# Nanobody variants against an archaeal queuine tRNA-ribosyltransferase

The target is queuine tRNA-ribosyltransferase from a Nitrososphaerales archaeon, possibly a single domain of it.

Target sequence: MLDYVFGAGVSQALEGREVSIECSKKTGRIKHIYVDGKILATLRPDGGLALTLHGARALLNSKAFRENCVIVSEEAEEAARAGKSIFAKHVIKAGRRIRPGSEVAVLNKRGELLAVGKAVLSAKMMKVFECGVAVKVRTGNA

Starting nanobody, numbered sequentially along the chain: DVQLQESGGGLVQAGGSLRLSCAASGSSLDNYIVGWWRQAPGKEREFVARIFDEDDTYLADSVKGRFTISIDSAENTLALQMNRLKPEDTAVYYCFARGINDYWGQGTQVTVSS

Structure prediction before any mutation:
């Protein structure tokens, strides 16, 4: 599941950790994924997975997950931690798997996790656009 | 979990060079965002450099052009090549690995005499 959503090799980040899956009793589909007793991700209505901060940190143990990350400039750091949207002009690097609607982790230049959210722009568009929202943050790492 | 051990610190004259090494065990460094921080006496830890992957490095402005960060995946080691050292570079240098948790080494002392 995680490799399908985030790329081949991403699930390797969870090797040796306690992983469990809660399924919906109504539909039998994945509802929550847990790592080390905490929610890593929840099922979105569109069939994607919404990451928690805990989940994003766990998946950072995978080189492959980095293609789902956005690195932002210092100007965006406080806003990201506060849960505010990230503008395209502040994106320094965008992982190549990122498309509109992708679940992404937002990092600062030093590689610290600032936020998780949903991409509005593709990776290519984030590099080209000088204005507008690139990522709608769901949870900031205050 | 990963365990980190730095080596290569010492005393060097200003203008000299030093190569720090960080040996990792318990997990591959490729699974982490890895780098170096330093702490001078009486100051907070200061970011030095990190490597996101082999082709994506970032160095603090104070060390750009003088320091180079690299990773040897086969040996599971992280290196910091420090050239044109200044007395201001005197600090304890820490290897770090960032994943679900942050892991730090014990530190290695670098002293640059004028």
């Amino acid at each position: 599941m995680l490799d399908y959503v985030f790329g081949a090799g991403v699930s390797q980040a969870l090797e040796g950790r306690e992983v469990s899956i809660e399924c919906s009793k109504k539909t039998g589909r994945i509802k929550h994924i847990y790592v080390d007793g905490k929610i890593l991700a929840t099922l979105r209505p569109d069939g994607g997975l919404a990451l928690t901060l805990h989940g994003a940190r766990a998946l950072l143990n995978s080189k492959a997950f980095r293609e789902n990350c956005v690195i932002v400039s210092e100007e965006a750091e406080e806003a990201a931690r506060a849960g505010k949207s990230i503008f395209a002009k502040h994106v320094i690097k965008a992982g190549r798997r990122i498309r509109p609607g992708s679940e992404v982790a937002v990092l600062n230049k030093r590689g610290e996790l600032l936020a998780v959210g949903k991409a509005v722009l593709s990776a290519k568009m984030m590099k080209v656009f000088e204005c507008g929202v690139a990522v709608k943050v769901r949870t900031g790492n205050a | 979990d990963v365990q980190l051990q730095e080596s290569g610190g010492g005393l060097v004259q200003a203008g000299g060079s030093l190569r720090l090494s960080c040996a990792a065990s318990g997990s591959s460094l490729d699974n982490y965002i890895v780098g170096w921080w330093r702490q001078a006496p009486g100051k907070e830890r200061e970011f030095v450099a990190r490597i996101f992957d082999e082709d994506d490095t970032y160095l603090a402005d104070s060390v750009k052009g003088r320091f180079t960060i690299s990773i040897d995946s086969a040996e599971n080691t992280l290196a910091l090549q420090m050239n044109r050292l200044k007395p201001e570079d005197t600090a304890v240098y820490y290897c770090f690995a960032r994943g679900i948790n942050d892991y730090w080494g014990q530190g290695t002392q670098v002293t640059v005499s004028s």

All structures and binding outcomes here come from computation, not experiment.

## 1. Variant I100Y

Binder Ile100, in CDR3, packs against target Arg17, His54, Arg57 and Ala58. With tyrosine here, predicted binding is stronger, and the variant becomes the current lead. Tyr100 retains much of that packing and adds hydrogen bonds to target Asp36 and His54. A long aromatic side chain with a polar tip probably suits this partly polar site.

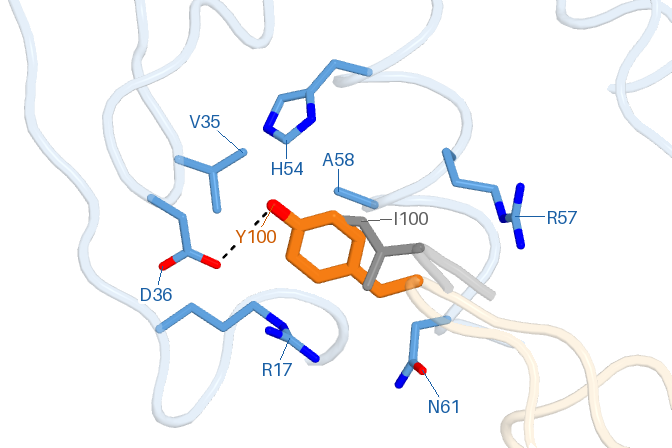
I100Y near target Arg17, Asp36 and His54, with the old side chain gray, the new one orange and target residues blue. Each close-up shows one of several predicted models, with close polar atoms joined by dashes; the text counts only contacts that most of the models share.

## 2. Variant E54D

Binder Glu54, in CDR2, makes no lasting contact with the target. Shortening it leaves predicted binding about the same, so the edit is not kept. Asp54 forms a salt bridge with target Lys63, which may be too exposed to water to add much.

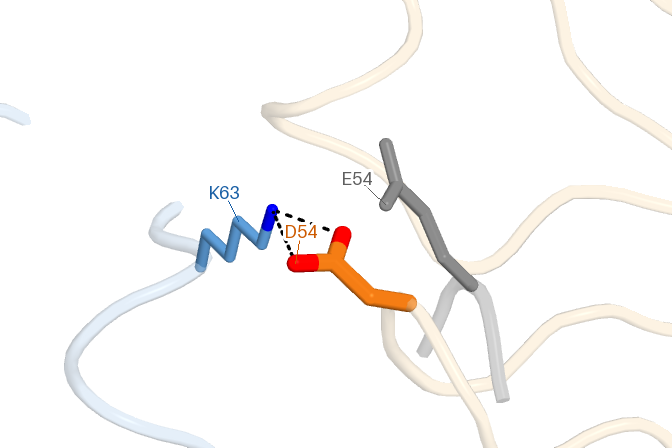
E54D beside target Lys63.

## 3. Variant R50K

Binder Arg50, in CDR2, hydrogen-bonds to the backbone of target Lys109 and rests against target Arg110. The variant is far less likely to bind, by the model, and is discarded. No reliable pose emerges. Lysine keeps the charge but lacks arginine's flat hydrogen-bonding end, which this target loop may need.

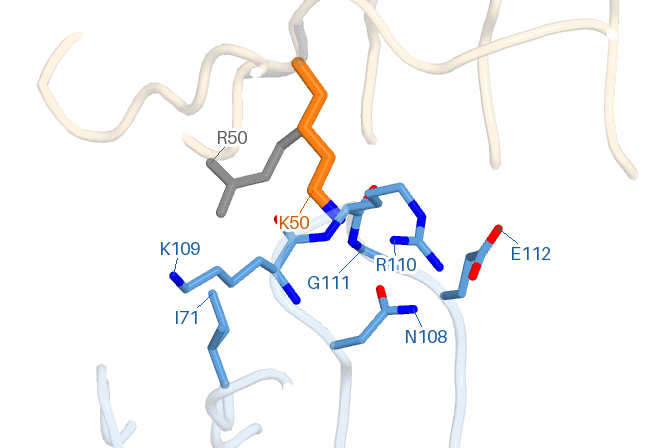
R50K laid onto the earlier design's pose, near target Lys109, Arg110 and Gly111.

## 4. Variant Y32T

Binder Tyr32, in CDR1, hydrogen-bonds through its backbone to target Arg66. The modelled interaction gets weaker with threonine, so tyrosine stays. That bond survives, but binder Asp30 loses its own to Arg66, and binder Phe52 loses its packing against target Lys93 and Leu107. The ring may help position the binder's loops.

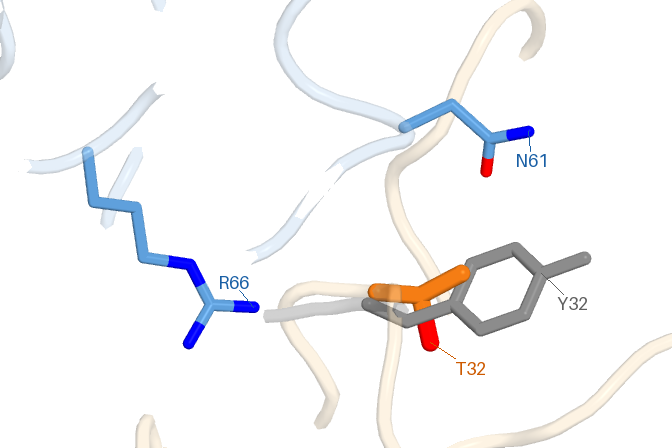
Y32T near target Asn61 and Arg66.

## 5. Variant F52G

Binder Phe52, in CDR2, lies against target Arg66, Ile71, Lys93 and Leu107, and its backbone bonds to Arg66. The glycine variant is expected to be a much weaker binder and is dropped. The model cannot place it with confidence, probably because removing the ring empties a largely hydrophobic contact.

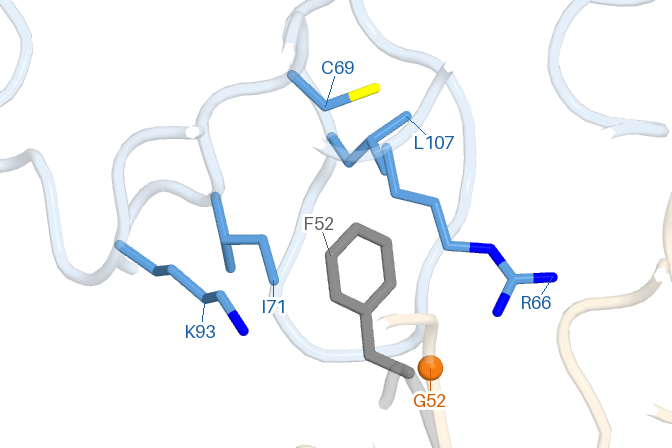
F52G laid onto the earlier design's pose, near target Arg66, Ile71 and Leu107.

## 6. Variant D56Y

Binder Asp56, in CDR2, packs against Lys93 on a target strand and forms a salt bridge with it. This variant is far inferior by the score, leaving the current lead in place. Its pose is uncertain. Tyrosine removes the complementary charge and adds bulk, and either could be responsible.

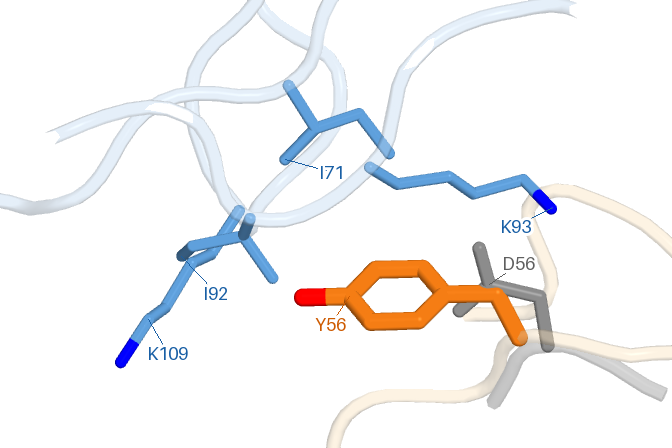
D56Y near target Ile71, Lys93 and Lys109.

## 7. Variant R50Q

Binder Arg50 contacts the backbone of target Lys109 and packs against target Arg110. With glutamine, the design is expected to be a stronger binder and becomes the current lead. Gln50 preserves these contacts and also hydrogen-bonds to the backbone of target Gly111. Unlike lysine, its amide probably offers flat hydrogen-bonding geometry without bringing positive charge to a basic loop.

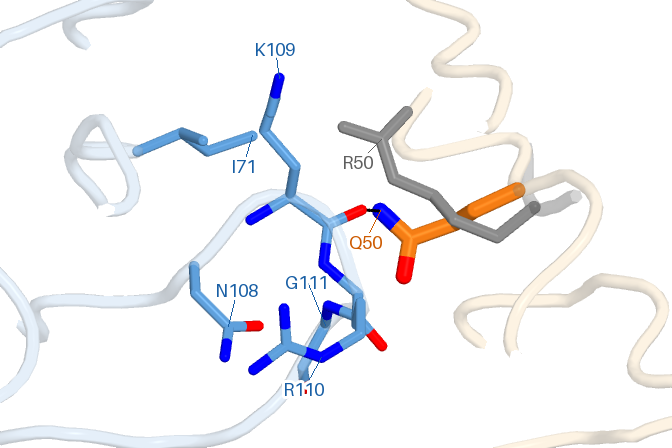
R50Q beside target Lys109, Arg110 and Gly111.

## 8. Variant I33T

Binder Ile33, in CDR1, only grazes target Leu60, Arg66, Leu107 and Gly111. Predicted binding is much weaker with threonine, and the edit is rejected. No dependable pose is found. Although its contacts are light, isoleucine may fill a greasy space that a smaller, polar residue cannot.

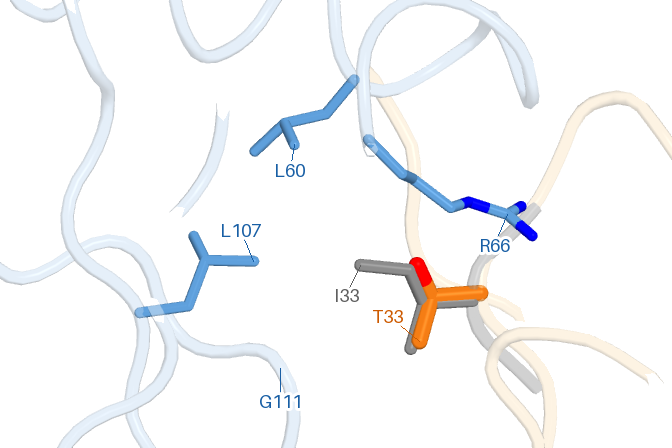
I33T among target Leu60, Arg66, Leu107 and Gly111.

## 9. Variant I33Y

Tyrosine now replaces binder Ile33, which sits loosely by target Leu60 and Leu107. The variant is much less likely to bind, by the model, and is set aside. Again the pose is unresolved. The ring may be too large for the space, suggesting that size matters alongside polarity.

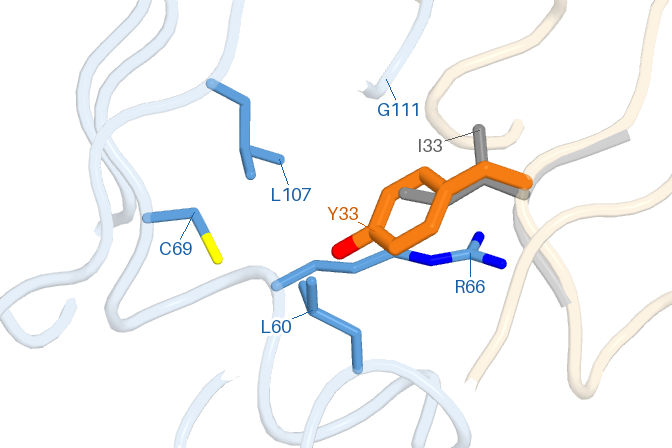
I33Y near target Leu60, Arg66, Cys69 and Leu107.

## 10. Variant I33N

Asparagine replaces the same lightly packed binder Ile33. The modelled interaction gets far weaker, so isoleucine remains. Asn33 hydrogen-bonds to target Arg66, but binder Phe52 shifts off that residue, and binder Gln50 loses its bonds to target Lys109 and Gly111. The new polar contact appears to come at the expense of the surrounding fit.

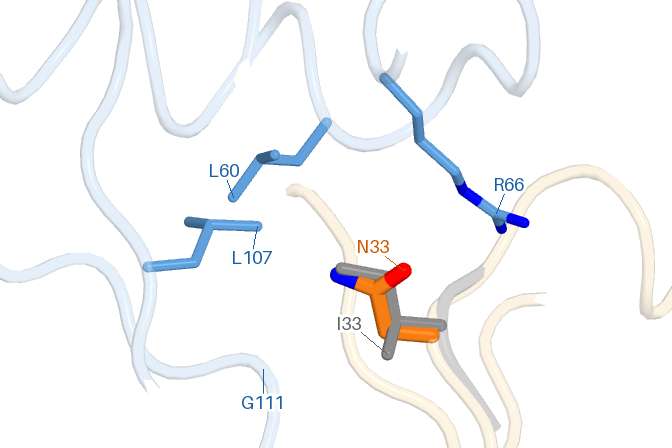
I33N near target Leu60, Arg66 and Gly111.

## 11. Variant F52L+R98Y

Binder Phe52 packs against target Arg66 and Ile71. Binder Arg98, in CDR3, lies against target Gly111 and Glu112 and bonds to the Gly111 backbone. The combination is far inferior by the score and is not kept. It yields no trustworthy pose, and this variant alone cannot show which edit is responsible.

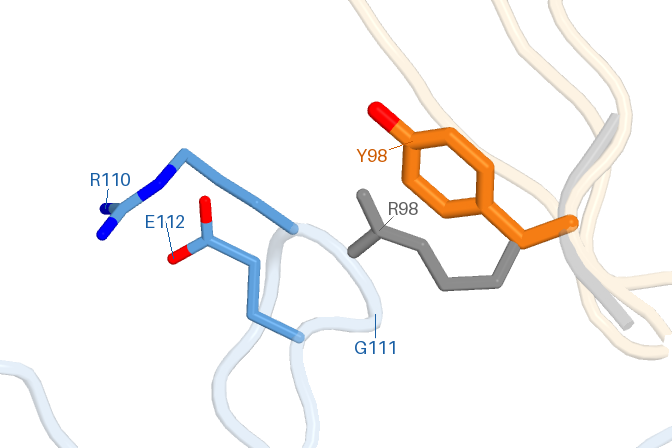
R98Y laid onto the earlier design's pose, near target Arg110, Gly111 and Glu112.

## 12. Variant Y100I

This edit reverts binder Tyr100, which hydrogen-bonds to target Asp36 and His54. Predicted binding is far weaker, and tyrosine is retained. Ile100 still touches target Arg17 and Ala58 but loses those bonds, supporting the inference that tyrosine's reach and hydroxyl matter.

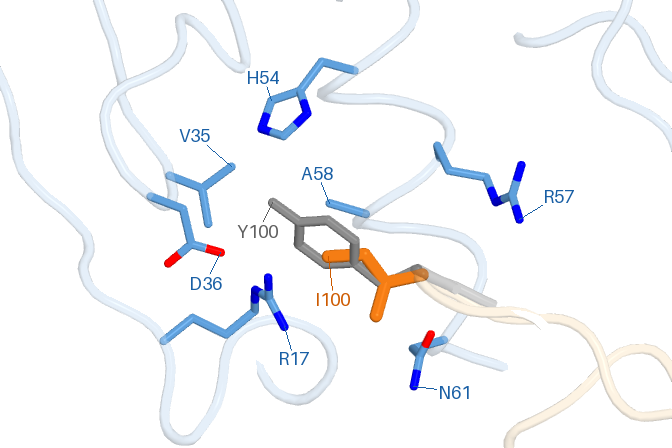
Y100I near target Arg17, Asp36, His54 and Ala58.

## 13. Variant F52L

Here the only edit is to binder Phe52, which contacts target Arg66 and Ile71. The variant is expected to be a much weaker binder and is discarded. Leu52 keeps the same partners, so the contacts do not explain the loss, though a flat ring may fit better. F52L could account for the outcome of variant 11, leaving the effect of R98Y unknown.

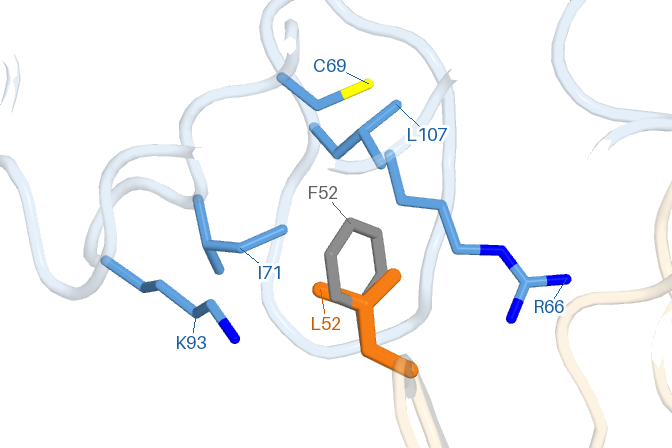
F52L near target Arg66, Cys69 and Ile71.

## 14. Variant G99I

Binder Gly99, in CDR3, brushes Arg57, Leu60 and Asn61 on a target helix. With isoleucine, the design is far less likely to bind, by the model, so glycine stays. The variant has no well-defined pose. A branched side chain may crowd the helix or restrict the backbone of CDR3.

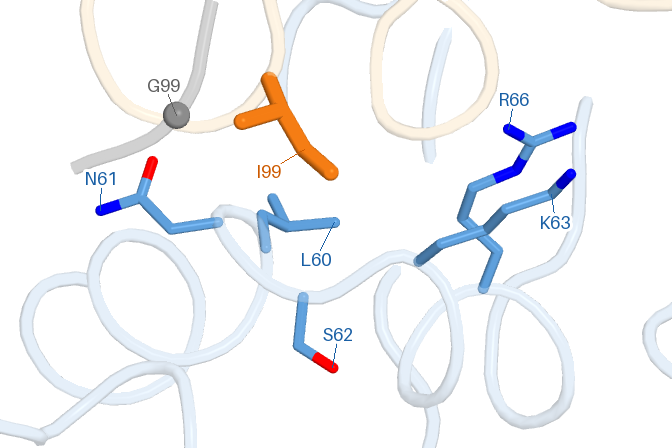
G99I near target Leu60, Asn61 and Arg66.

## 15. Variant Y58D

Binder Tyr58, in CDR2, packs against target Ile71 and Lys109. The modelled interaction gets much weaker, and the current lead is unchanged. No convincing placement results. Despite the nearby lysine, aspartate's charge probably cannot replace the ring's broad packing surface.

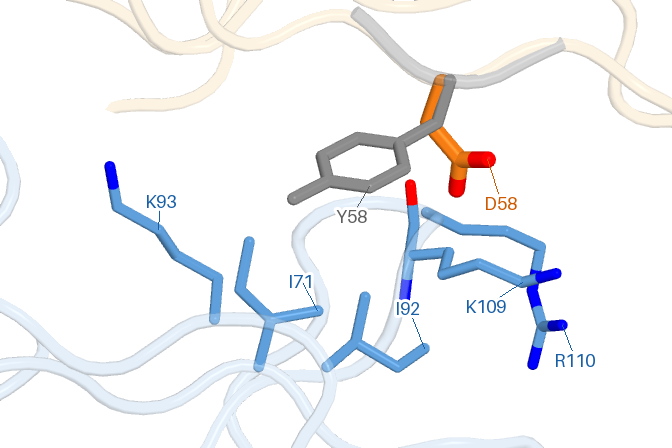
Y58D laid onto the earlier design's pose, near target Ile71, Lys93 and Lys109.

## 16. Variant D53T+N101H

Binder Asp53, in CDR2, forms a salt bridge with target Lys93 but also sits near the like-charged target Glu67. Binder Asn101, in CDR3, skims target Arg17. The variant is superior by the score and becomes the current lead.

Thr53 and His101 touch the target only lightly, while binder Asn31 gains a backbone bond to target Asn61 and binder Ile33 packs against target Arg66. Relief of repulsion from Glu67 may contribute, but neither edit is tested alone.

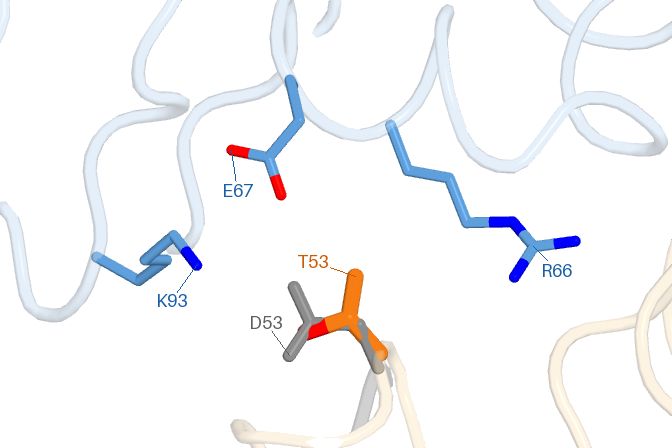
D53T near target Arg66, Glu67 and Lys93.

## 17. Variant T53K

Binder Thr53 makes slight contact with target Arg66, Glu67 and Lys93. Predicted binding is much weaker with lysine, so threonine is kept. The pose is unreliable. Lysine could pair with Glu67, but its length and charge probably sit poorly between Arg66 and Lys93.

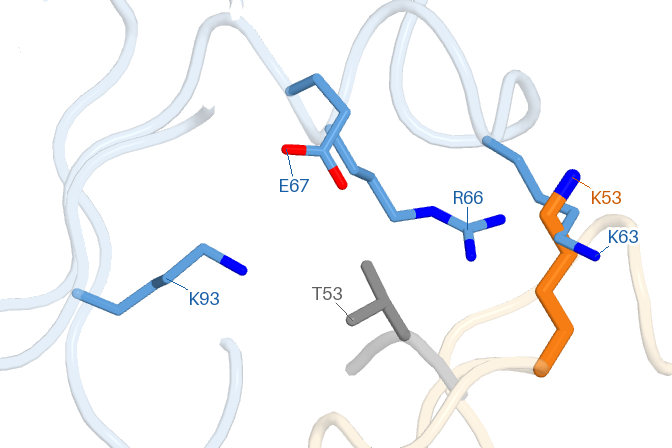
T53K laid onto the earlier design's pose, near target Arg66, Glu67 and Lys93.

## Final design and target preferences

The best design is variant 16, carrying R50Q+D53T+I100Y+N101H. Its predicted binding is far stronger than that of the starting nanobody, and its interface is modelled with confidence.

Final sequence: DVQLQESGGGLVQAGGSLRLSCAASGSSLDNYIVGWWRQAPGKEREFVAQIFTEDDTYLADSVKGRFTISIDSAENTLALQMNRLKPEDTAVYYCFARGYHDYWGQGTQVTVSS

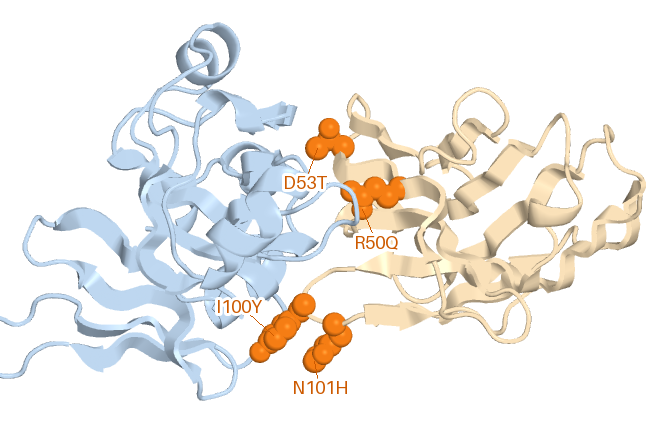
The final complex, with the target pale blue, the binder pale orange and side chains that differ from the start as orange spheres.

The predictions favor aromatic side chains at several binder positions: Tyr100 reaching target Asp36 and His54, Phe52 against target Arg66 and Ile71, and Tyr58 against target Ile71 and Lys109. Binder Tyr32 appears to help indirectly. They also favor a medium-sized hydrophobic residue, isoleucine, at binder position 33 and glycine at 99, beside the target helix.

Among polar binder residues, the model prefers neutral Gln50 for the backbone of target Lys109 and Gly111, and acidic Asp56 for target Lys93. Small, neutral Thr53 is favored together with His101, while glutamate and aspartate serve about equally at 54.

On these predictions, the binder should avoid lysine at 50 or 53, smaller replacements for its contacting rings, polar or bulky residues at 33, and added bulk at 56 or 99. A new hydrogen bond or salt bridge does not by itself ensure stronger predicted binding, particularly when the surrounding packing shifts.